Antibody substitutions against a DUF3501 family protein

An arginine on a helix, flanked by glutamates and isoleucines, marks this site on the target, a DUF3501 family protein from Pseudomonadota. The binder is an antibody Fv. Every structure here is modelled, and every outcome is a prediction from that model rather than a measurement.

Target: MNTTTNKLTPQSLWTLEHYAKVRNKFREEMIKHKKNRMVRLGENLTLHFEDVETIKYQVQEILRIEKTFEEEGILEELEAYNPLIPDGSNFKCTMMIEYPNE

Starting design: VH: QVQLVQSGAEVKKPGASVKVSCKASGYSSAPHLNHWVRQAPGQGLEWMGYINSKSGRTKYAQNFQDRVTMTRDTSISTAYMELSRLRSDDTAVYYCARIYFFGETTSMQYWGQGTTVTVSS VL: DIVMSQSPSSLSASVGDRVTITCKSSQSLEDKDNGDQYLAWYQQKPGKSPKLLIYWADSLQSGVPDRFSGSGSGTDFTLTISSLQPEDFATYYCQQFFEGYTFGQGTKLEIK

Predicted structure:
Amino acid sequence: MNTTTNKLTPQSLWTLEHYAKVRNKFREEMIKHKKNRMVRLGENLTLHFEDVETIKYQVQEILRIEKTFEEEGILEELEAYNPLIPDGSNFKCTMMIEYPNE
Amino acid sequence: QVQLVQSGAEVKKPGASVKVSCKASGYSSAPHLNHWVRQAPGQGLEWMGYINSKSGRTKYAQNFQDRVTMTRDTSISTAYMELSRLRSDDTAVYYCARIYFFGETTSMQYWGQGTTVTVSS
Amino acid sequence: DIVMSQSPSSLSASVGDRVTITCKSSQSLEDKDNGDQYLAWYQQKPGKSPKLLIYWADSLQSGVPDRFSGSGSGTDFTLTISSLQPEDFATYYCQQFFEGYTFGQGTKLEIK
């Protein structure tokens, strides 16, 4: 039985300044990582399985877009995103249904 | 693709308020920024603001700060935009649009069908 | 506030033509630390909602044909359609997201 509490904390994250410097490399690595976590079901449905790294990427991006650097604001986003991280006994995924432009 | 369904057309008098809703029709409740963008007849796109679906944090365009309120109800996965003290030049189509952060964070990937709001005396 | 200016305001072209649309910002949209360009392009057909074409200035959105491309940096950006198709007649908007979200005034592409 594998039970982990993979929760992000402010210490798990880069500052906005540091993230800007590493972002391009981190994003390239994340794109490769996400290919192993994506499942297509037919033409129109994609499942994206989440893990701590995919959620960290999403948090780093939202903080960058919102320009949130204060710890209180960071904790607020982490509280919102941490429940999306699997706990070792479940899967968390994002479902996307896409149709060709018609 | 995620289908965003907006509430129906509204006709309002100057001075009134309007509240437009936006709900994803799929199974997806993934975190996102829900933006509102309007378009007056024959005009271009005008950004009004966004609400963060999880944190509830908002950012409003300067021109709308004193008249717009954006909210969401996480229990029904619905975002709302309320515009108060309406005037005739608020006549427009009001769109919701969402940014999801699944991979490469992008601009407004998904759009609702638009809600026509007509303000006339 | 960042002002976005598109040119031309409208143009007429034929199927198969190569089309370019430019967008200028009143200040740089470049992230000083990594060179990211905070610029997107949207397509809108009459009576329809906008559709994202290009993000981060030159990244093609999933499902968008590769005849569309974006380029530029700093204050000057270009959307290119390499071989115009009947379905490409629409209005095109650039959008900055460096500070807030501001659209250009639009470029209407009409059939000749």
């Amino acid at each position: 039985m594998n039970t982990t509490t993979n929760k992000l904390t402010p210490q798990s994250l880069w500052t906005l300044e540091h993230y800007a410097k590493v972002r391009n490399k981190f994003r390239e690595e994340m794109i490769k990582h996400k290919k192993n976590r994506m499942v297509r079901l037919g033409e129109n449905l994609t499942l994206h399985f989440e893990d701590v790294e995919t959620i960290k990427y999403q948090v780093q991006e939202i903080l960058r877009i919102e320009k949130t650097f204060e710890e209180e604001g960071i904790l607020e986003e982490l509280e919102a995103y941490n429940p999306l991280i699997p706990d070792g006994s479940n899967f968390k995924c994002t479902m996307m249904i896409e149709y060709p432009n018609e | 693709q995620v289908q965003l369904v907006q509430s129906g057309a509204e006709v309002k008098k100057p001075g009134a308020s309007v509240k437009v809703s936006c709900k994803a029709s799929g199974y997806s409740s993934a975190p996102h920024l829900n933006h509102w963008v309007r378009q007056a007849p024959g005009q271009g796109l005008e950004w009004m603001g966004y609400i963060n679906s999880k944190s509830g944090r908002t950012k409003y365009a300067q021109n709308f700060q004193d008249r717009v309120t954006m909210t969401r109800d996480t229990s029904i996965s619905t975002a709302y935009m309320e515009l108060s003290r309406l005037r005739s030049d608020d006549t427009a189509v009001y769109y919701c649009a969402r940014i999801y952060f699944f991979g490469e964070t992008t601009s407004m990937q998904y759009w609702g069908q638009g809600t026509t709001v007509t303000v006339s005396s | 506030d960042i002002v976005m200016s598109q040119s031309p305001s409208s143009l007429s072209a034929s199927v198969g033509d190569r089309v370019t649309i430019t967008c200028k910002s009143s200040q740089s949209l470049e992230d000083k630390d990594n060179g990211d360009q905070y610029l997107a392009w949207y397509q809108q057909k009459p009576g329809k909602s906008p559709k994202l074409l290009i993000y981060w200035a030159d990244s093609l959105q999933s499902g968008v044909p590769d005849r569309f491309s974006g380029s530029g940096s700093g204050t000057d950006f270009t959307l290119t359609i390499s071989s115009l198709q009947p379905e490409d007649f629409a209005t095109y908007y650039c959008q900055q997201f460096f500070e807030g979200y501001t659209f250009g005034q639009g470029t209407k592409l009409e059939i000749k």

Numbering is sequential along each chain and follows no antibody scheme. Binder residues carry VH or VL, and the rest, like that arginine, R64, are the target's. Each step is compared with the baseline, the best design so far.

Step 1. VL D33, in CDR-L1, rests against A20 and K21. What is the binding outcome of VL D33→Y? Result: A predicted improvement, and the substitution is kept. The tyrosine retains both contacts and reaches E17, where it forms a hydrogen bond. A neutral ring probably covers this helix better than a short acid near a glutamate.

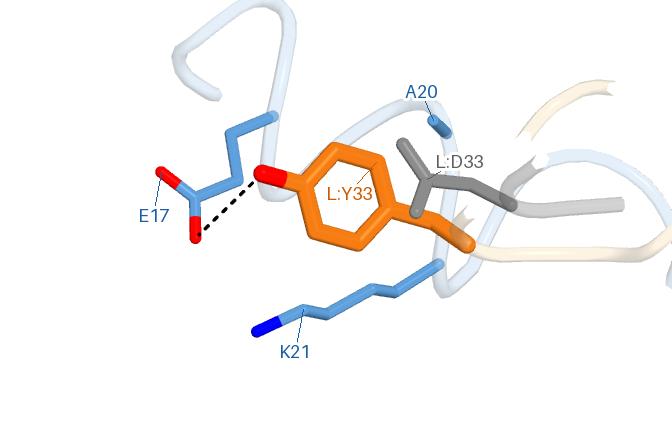
VL D33→Y, with the old side chain gray, the new one orange, and target residues E17, A20 and K21 blue. These views use one predicted model apiece and draw its polar contacts as dashes; the text follows the consensus of the predictions, so the two can differ.

Step 2. VH T106, in CDR-H3, only grazes R23, E61 and R64. How does predicted affinity change with VH T106→D? Result: Predicted affinity rises, and this becomes the baseline. The aspartate forms a salt bridge with R64 and leans on I65. That pairing seems to outweigh the like charge of nearby E61.

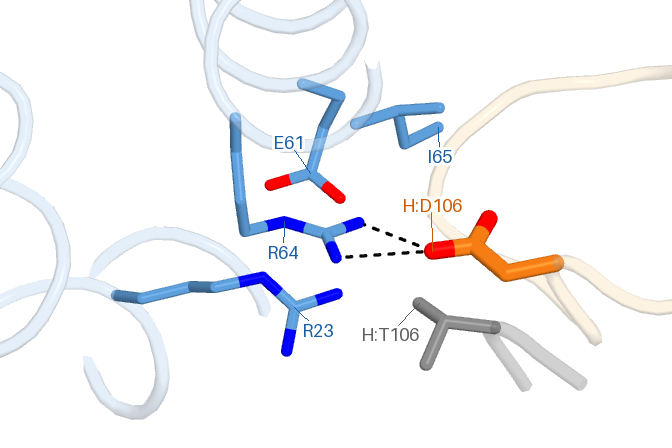
VH T106→D beside R23, E61, R64 and I65.

Step 3. VH Y27, in CDR-H1, lies against M95 and shares a backbone hydrogen bond with I97. Is VH Y27→I likely to make the binder stickier? Result: No, binding is predicted to be about the same, and the baseline stays. Isoleucine preserves both interactions, so this target strand apparently needs no aromatic partner.

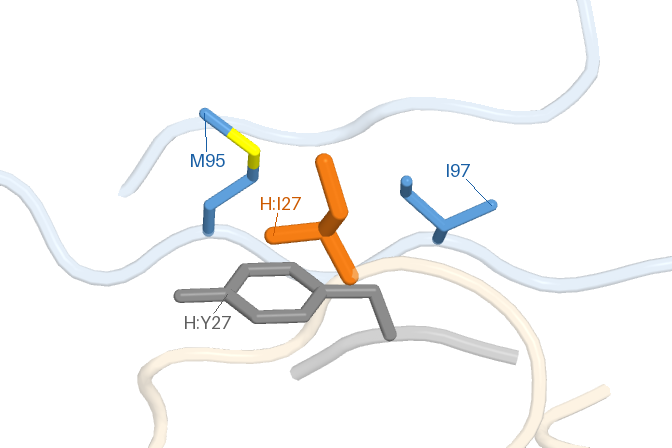
VH Y27→I beside M95 and I97.

Step 4. VH D106 pairs with R64, VL D31 in CDR-L1 brushes A20, and VL F98 in CDR-L3 bonds to K67 through its backbone. Would the binder bind better or worse after VH D106→Y, VL D31→T and VL F98→R? Result: Far worse, by prediction, so none is kept. VH Y106 hydrogen-bonds to E61 and still touches I65, VL T31 has no stable contact, and VL R98 retains the backbone bond. Losing the R64 salt bridge is a plausible cause, as is placing arginine near a lysine, but neither is isolated.

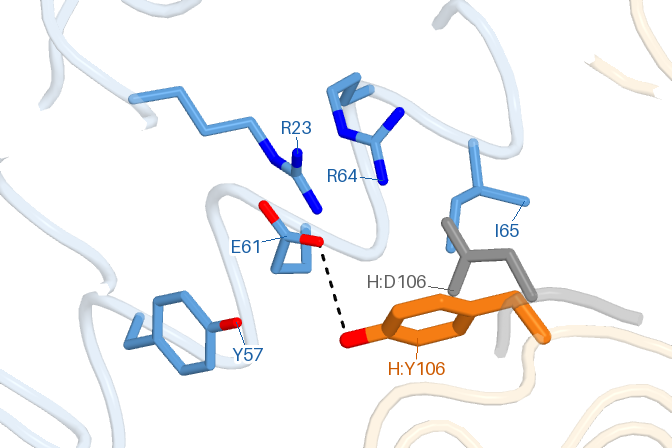
VH D106→Y among R23, Y57, E61, R64 and I65.

Step 5. VL D31 makes only glancing contact with A20. Does VL D31→Y cost anything in binding? Result: Yes, predicted binding drops, and the baseline stands. The ring settles on A20, but VH L33 loses I62, VH Q1 loses a backbone bond to Y99, and VH F101 moves from M96 to I62 and I65. These distant shifts may outweigh the local gain.

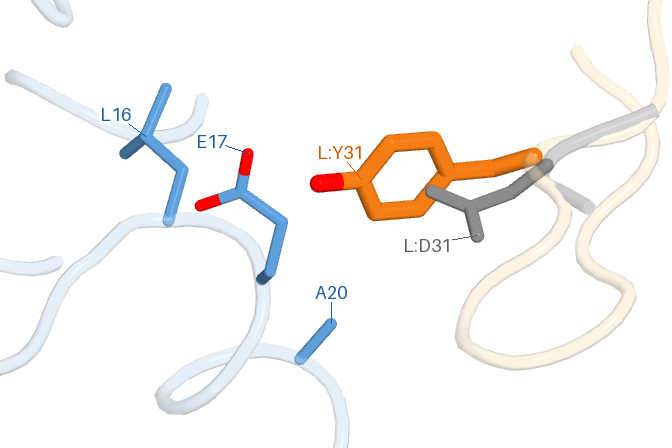
VL D31→Y near L16, E17 and A20, with the old binder overlaid on the new pose.

Step 6. VH L33, in CDR-H1, touches I62. In CDR-H3, VH F101 touches M96, while VH F102 covers Q58, I62 and I65. What is the binding outcome of VH L33→I, VH F101→V and VH F102→I? Result: No meaningful shift is predicted, and the set is left behind. VH I33 meets I62 and I65, VH V101 meets E61 and I62, and VH I102 lies along Y57, Q58 and E61. Branched side chains seem able to replace the rings, though lost light-chain bonds to R23 and R64 may offset any benefit.

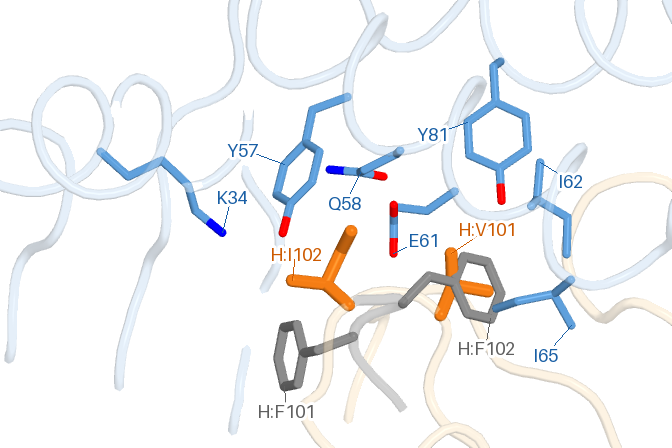
VH F101→V and VH F102→I with Y57, Q58, E61, I62 and I65.

Step 7. VH F101 sits on M96, VH F102 sits on the I62 helix, and the backbone of VH G103 bonds to R27. How does predicted affinity respond to VH F101→I, VH F102→H and VH G103→W? Result: Predicted affinity holds steady, and the baseline is unchanged. The isoleucine takes I62, the histidine meets H48 and T94, and the tryptophan covers M96 and E98. VH E104 also gains a salt bridge with R27. The loop appears to trade one set of contacts for a comparable one.

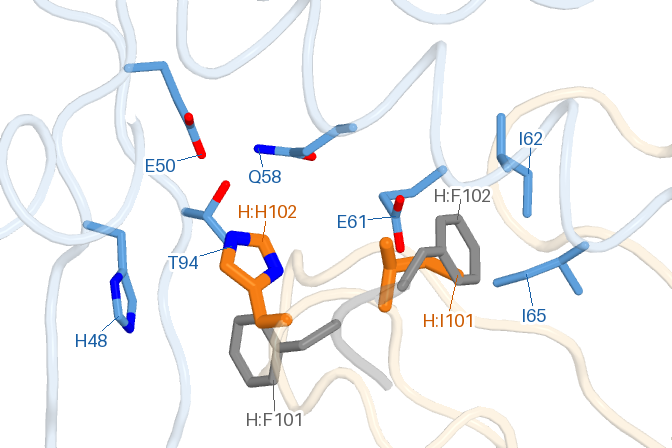
VH F101→I and VH F102→H near H48, Q58, I62 and T94, with the old binder overlaid on the new pose.

Step 8. VH G103 and VL F98 make backbone bonds to R27 and K67 respectively, and VL N34, in CDR-L1, bonds to the backbone of A20. Are VH G103→N, VL N34→M and VL F98→E likely to make the binder stickier? Result: No, it is predicted to be less sticky, and they are dropped. The asparagine finds no lasting partner, the methionine skims A20 and N24, and the glutamate hardly reaches K67. The missing hydrogen bonds probably matter, though no single substitution can be blamed.

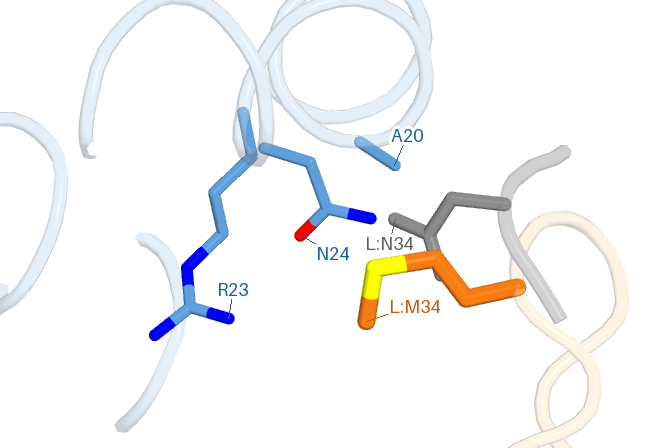
VL N34→M beside A20, R23 and N24.

Step 9. VH S28, in CDR-H1, bonds to the backbone of M95 and touches M96. Would the binder bind better or worse after VH S28→E? Result: Neither, as predicted binding is similar, and serine stays. Glutamate only grazes the methionines, which suggests that the serine's bond contributes little.

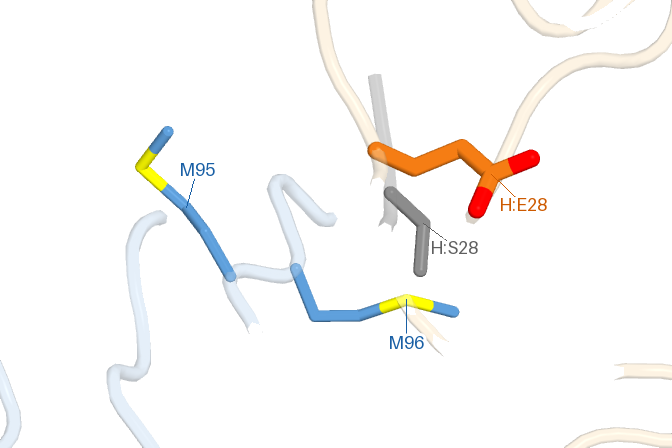
VH S28→E beside M95 and M96.

Step 10. The ring of VH F101 rests on M96. Does VH F101→N cost anything in binding? Result: No cost is predicted, but no gain either, so the baseline remains. Asparagine makes no consistent contact, and VH F102 lets go of Q58. The ring's contact with M96 seems dispensable.

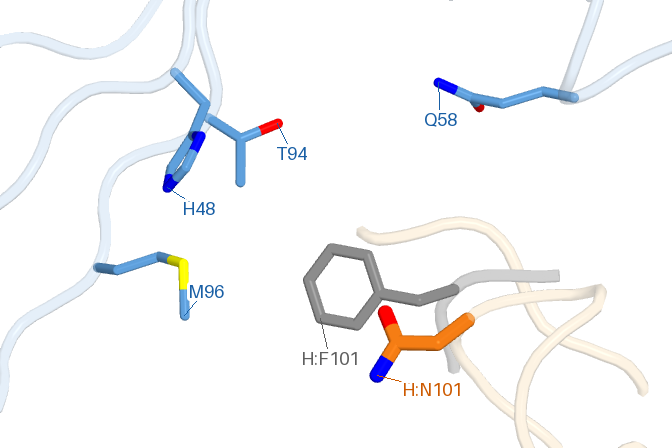
VH F101→N with H48, Q58, T94 and M96.

Step 11. VH Y27 holds M95 and I97, VH F102 covers Q58, I62 and I65, and VH D106 pairs with R64. What is the binding outcome of VH Y27→M, VH F102→N and VH D106→M? Result: A large predicted reduction, and nothing carries forward. VH M27 scarcely meets the strand, and VH S29 loses its bonds to M95. VH N102 touches Q58 and bonds to K34 through its backbone, while VH M106 lies on E61 and I65 without a salt bridge. Losses in strand pairing, hydrophobic cover and charge pairing may all contribute.

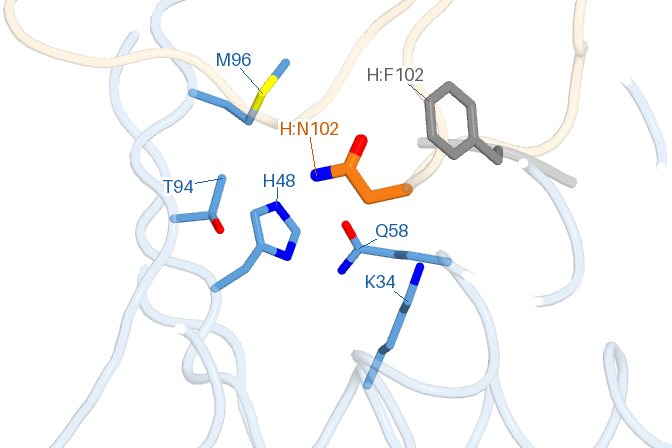
VH F102→N near K34, H48, Q58, T94 and M96, with the old binder overlaid on the new pose.

Step 12. VH F101 contacts M96, VH F102 lies over Q58, I62 and I65, and VL D31 brushes A20. How does predicted affinity change with VH F101→V, VH F102→I and VL D31→Y? Result: Predicted affinity rises, and all three enter the baseline. The valine fits against E61 and I62, the isoleucine against Y57, Q58 and E61, and the tyrosine against A20. VH E104 gains a salt bridge with R27 and VH D106 no longer crowds E61, although VL Y33 loses its hydrogen bond to E17. The tyrosine alone is unfavorable in step 5, and the VH pair is neutral alongside VH L33→I in step 6, so the benefit probably depends on the combination.

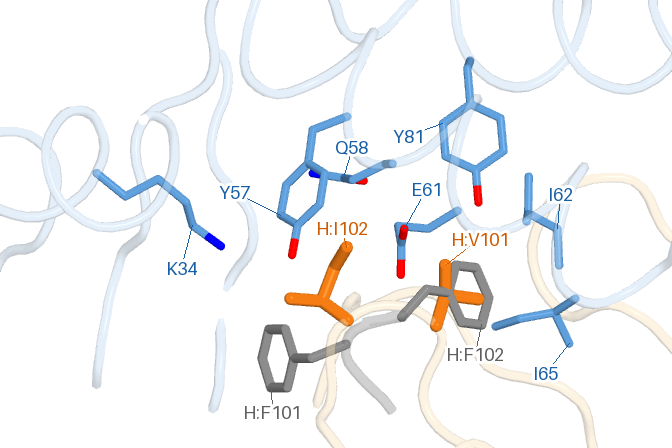
VH F101→V and VH F102→I among Y57, Q58, E61, I62 and I65.

Step 13. VL D58, in CDR-L2, has no stable contact with the target. Is VL D58→P likely to make the binder stickier? Result: No, binding is expected to be unchanged, and aspartate stays. Proline makes no contact either, so the position seems to lie outside the interface.

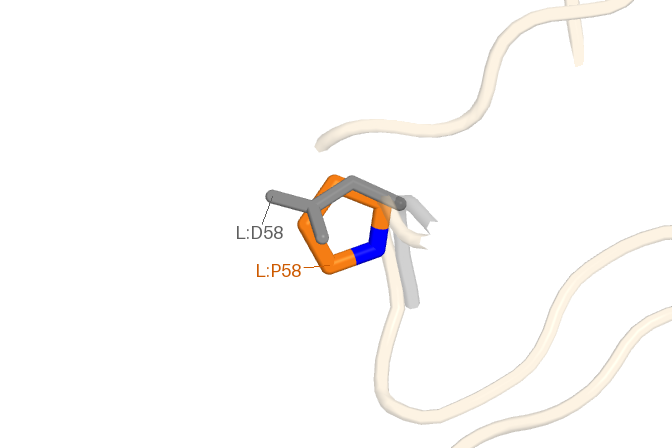
VL D58→P, with no target residue near enough to draw.

Step 14. VH G56, in CDR-H2, has no regular partner on the target. Would the binder bind better or worse after VH G56→A? Result: Neither, according to the prediction, and glycine remains. The added methyl group engages nothing on the target and is apparently tolerated by the loop.

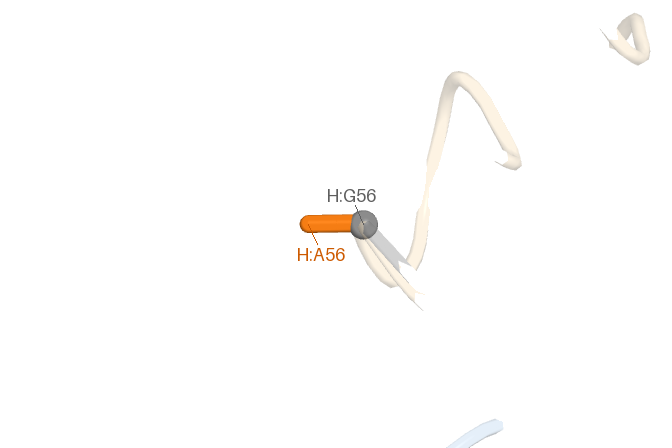
VH G56→A, with no target residue within drawing range.

Step 15. VH S28 now only skims M95 and M96, VH V101 meets E61 and I62, and VL Y31 covers A20. Do VH S28→T, VH V101→I and VL Y31→D cost anything in binding? Result: Yes, predicted binding weakens, and the baseline holds. The threonine bonds to the M95 backbone and the isoleucine adds I65, but the aspartate hardly reaches A20. The R27 salt bridge disappears, and VH D106 is again close to E61. Removing the tyrosine may undo the combination from step 12, though the other substitutions could share the blame.

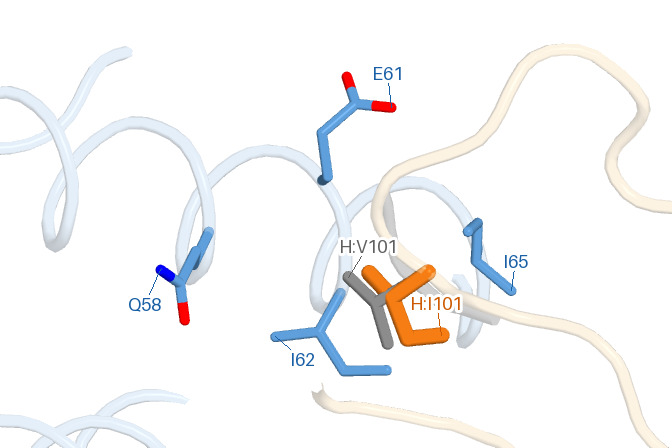
VH V101→I beside Q58, E61, I62 and I65.

Step 16. VH E104, in CDR-H3, forms a salt bridge with R27. What is the binding outcome of VH E104→A? Result: No meaningful shift in predicted binding, and glutamate is retained. Alanine only brushes R27. The bridge seems to be worth little, so it is unlikely to explain steps 12 and 15 by itself.

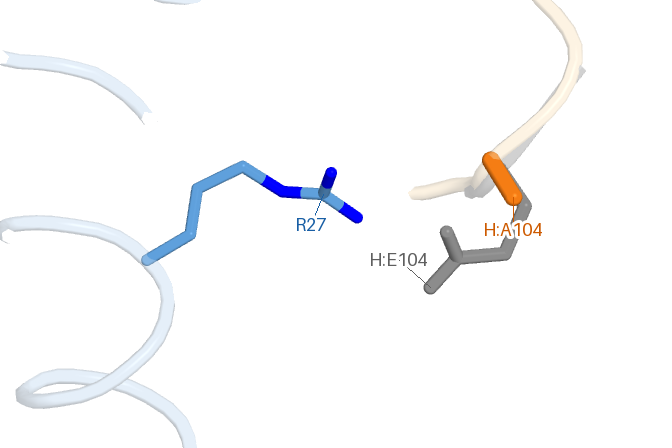
VH E104→A beside R27.

Step 17. VH N52, in CDR-H2, touches I62 and hydrogen-bonds to E66 and E77. What happens to predicted affinity with VH N52→E? Result: Predicted affinity stays level, and asparagine keeps its place. The glutamate still touches I62 and gains packing and a hydrogen bond with Y81. These may compensate for bringing a negative charge close to E66 and E77.

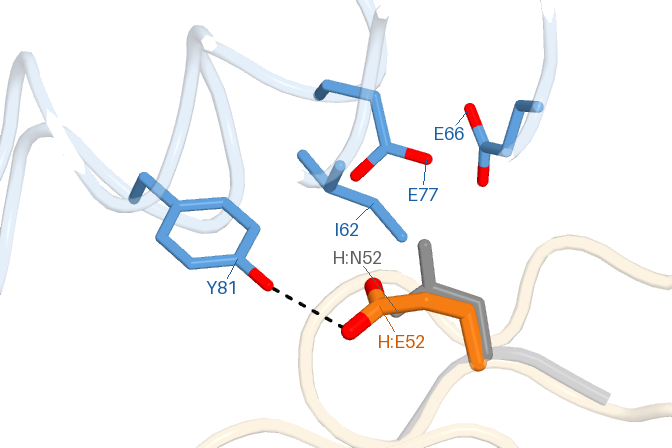
VH N52→E among I62, E66, E77 and Y81.

Step 18. VH S28 is in faint contact with M95 and M96. Is VH S28→W likely to make the binder stickier? Result: No, predicted binding is about the same, so the baseline stays. Tryptophan lies against M96 to no evident benefit. Together with step 9, this suggests a tolerant position.

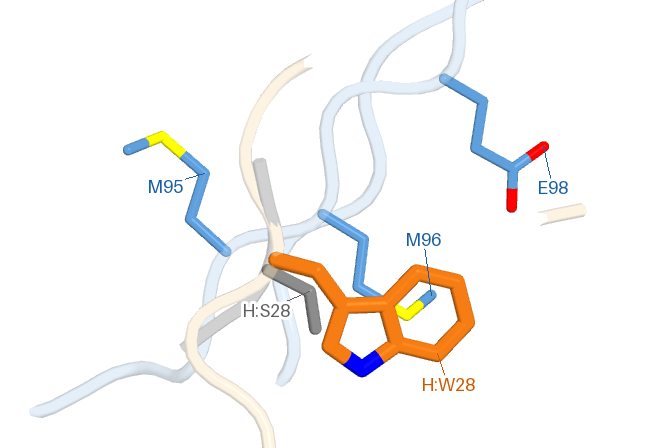
VH S28→W beside M95, M96 and E98.

The best design in the series is the one from step 12, which carries VH F101→V, VH F102→I, VH T106→D, VL D31→Y and VL D33→Y. It is predicted to bind far better than the starting design, and its interface is modelled with confidence.

Final design: VH: QVQLVQSGAEVKKPGASVKVSCKASGYSSAPHLNHWVRQAPGQGLEWMGYINSKSGRTKYAQNFQDRVTMTRDTSISTAYMELSRLRSDDTAVYYCARIYVIGETDSMQYWGQGTTVTVSS VL: DIVMSQSPSSLSASVGDRVTITCKSSQSLEYKYNGDQYLAWYQQKPGKSPKLLIYWADSLQSGVPDRFSGSGSGTDFTLTISSLQPEDFATYYCQQFFEGYTFGQGTKLEIK

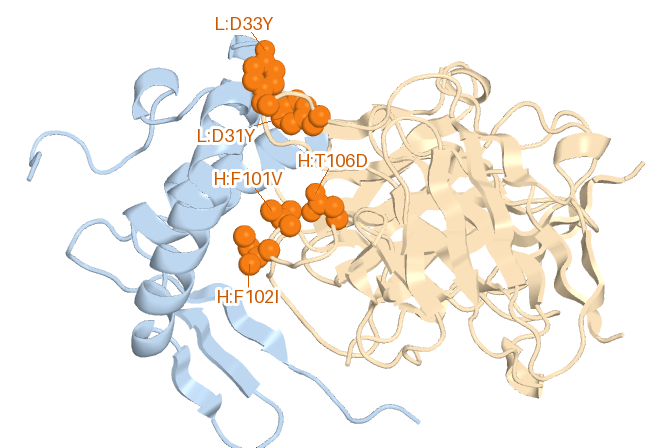
The whole final complex, with the target pale blue, the binder pale orange, and side chains that differ from the start as orange spheres.

What does this target want from a binder? Along the R64 helix, the predictions favor an aspartate at VH 106 to pair with the arginine. On the helix bearing E17 and A20, they favor a tyrosine at VL 33. Each preference is supported by a single substitution. Compact, branched hydrophobic residues at VH 101 and VH 102, against Y57, Q58, E61 and I62, are favored together with a tyrosine at VL 31.

The modelled interface also rests on backbone bonds from VH Y27 and VH S29 to the strand at I97 and M95. VH N52, VH S55 and VH R57 offer hydrogen bonds and a positive charge to the acidic patch of E66, E76 and E77, although the last two are never varied. The substitutions tried singly at VH 27, VH 28, VH 52, VH 56, VH 104 and VL 58 make little predicted difference. The predictions argue against combinations that remove the VH 106 aspartate or strip the loops of their hydrogen bonds, and against adding the VL 31 tyrosine without its CDR-H3 partners.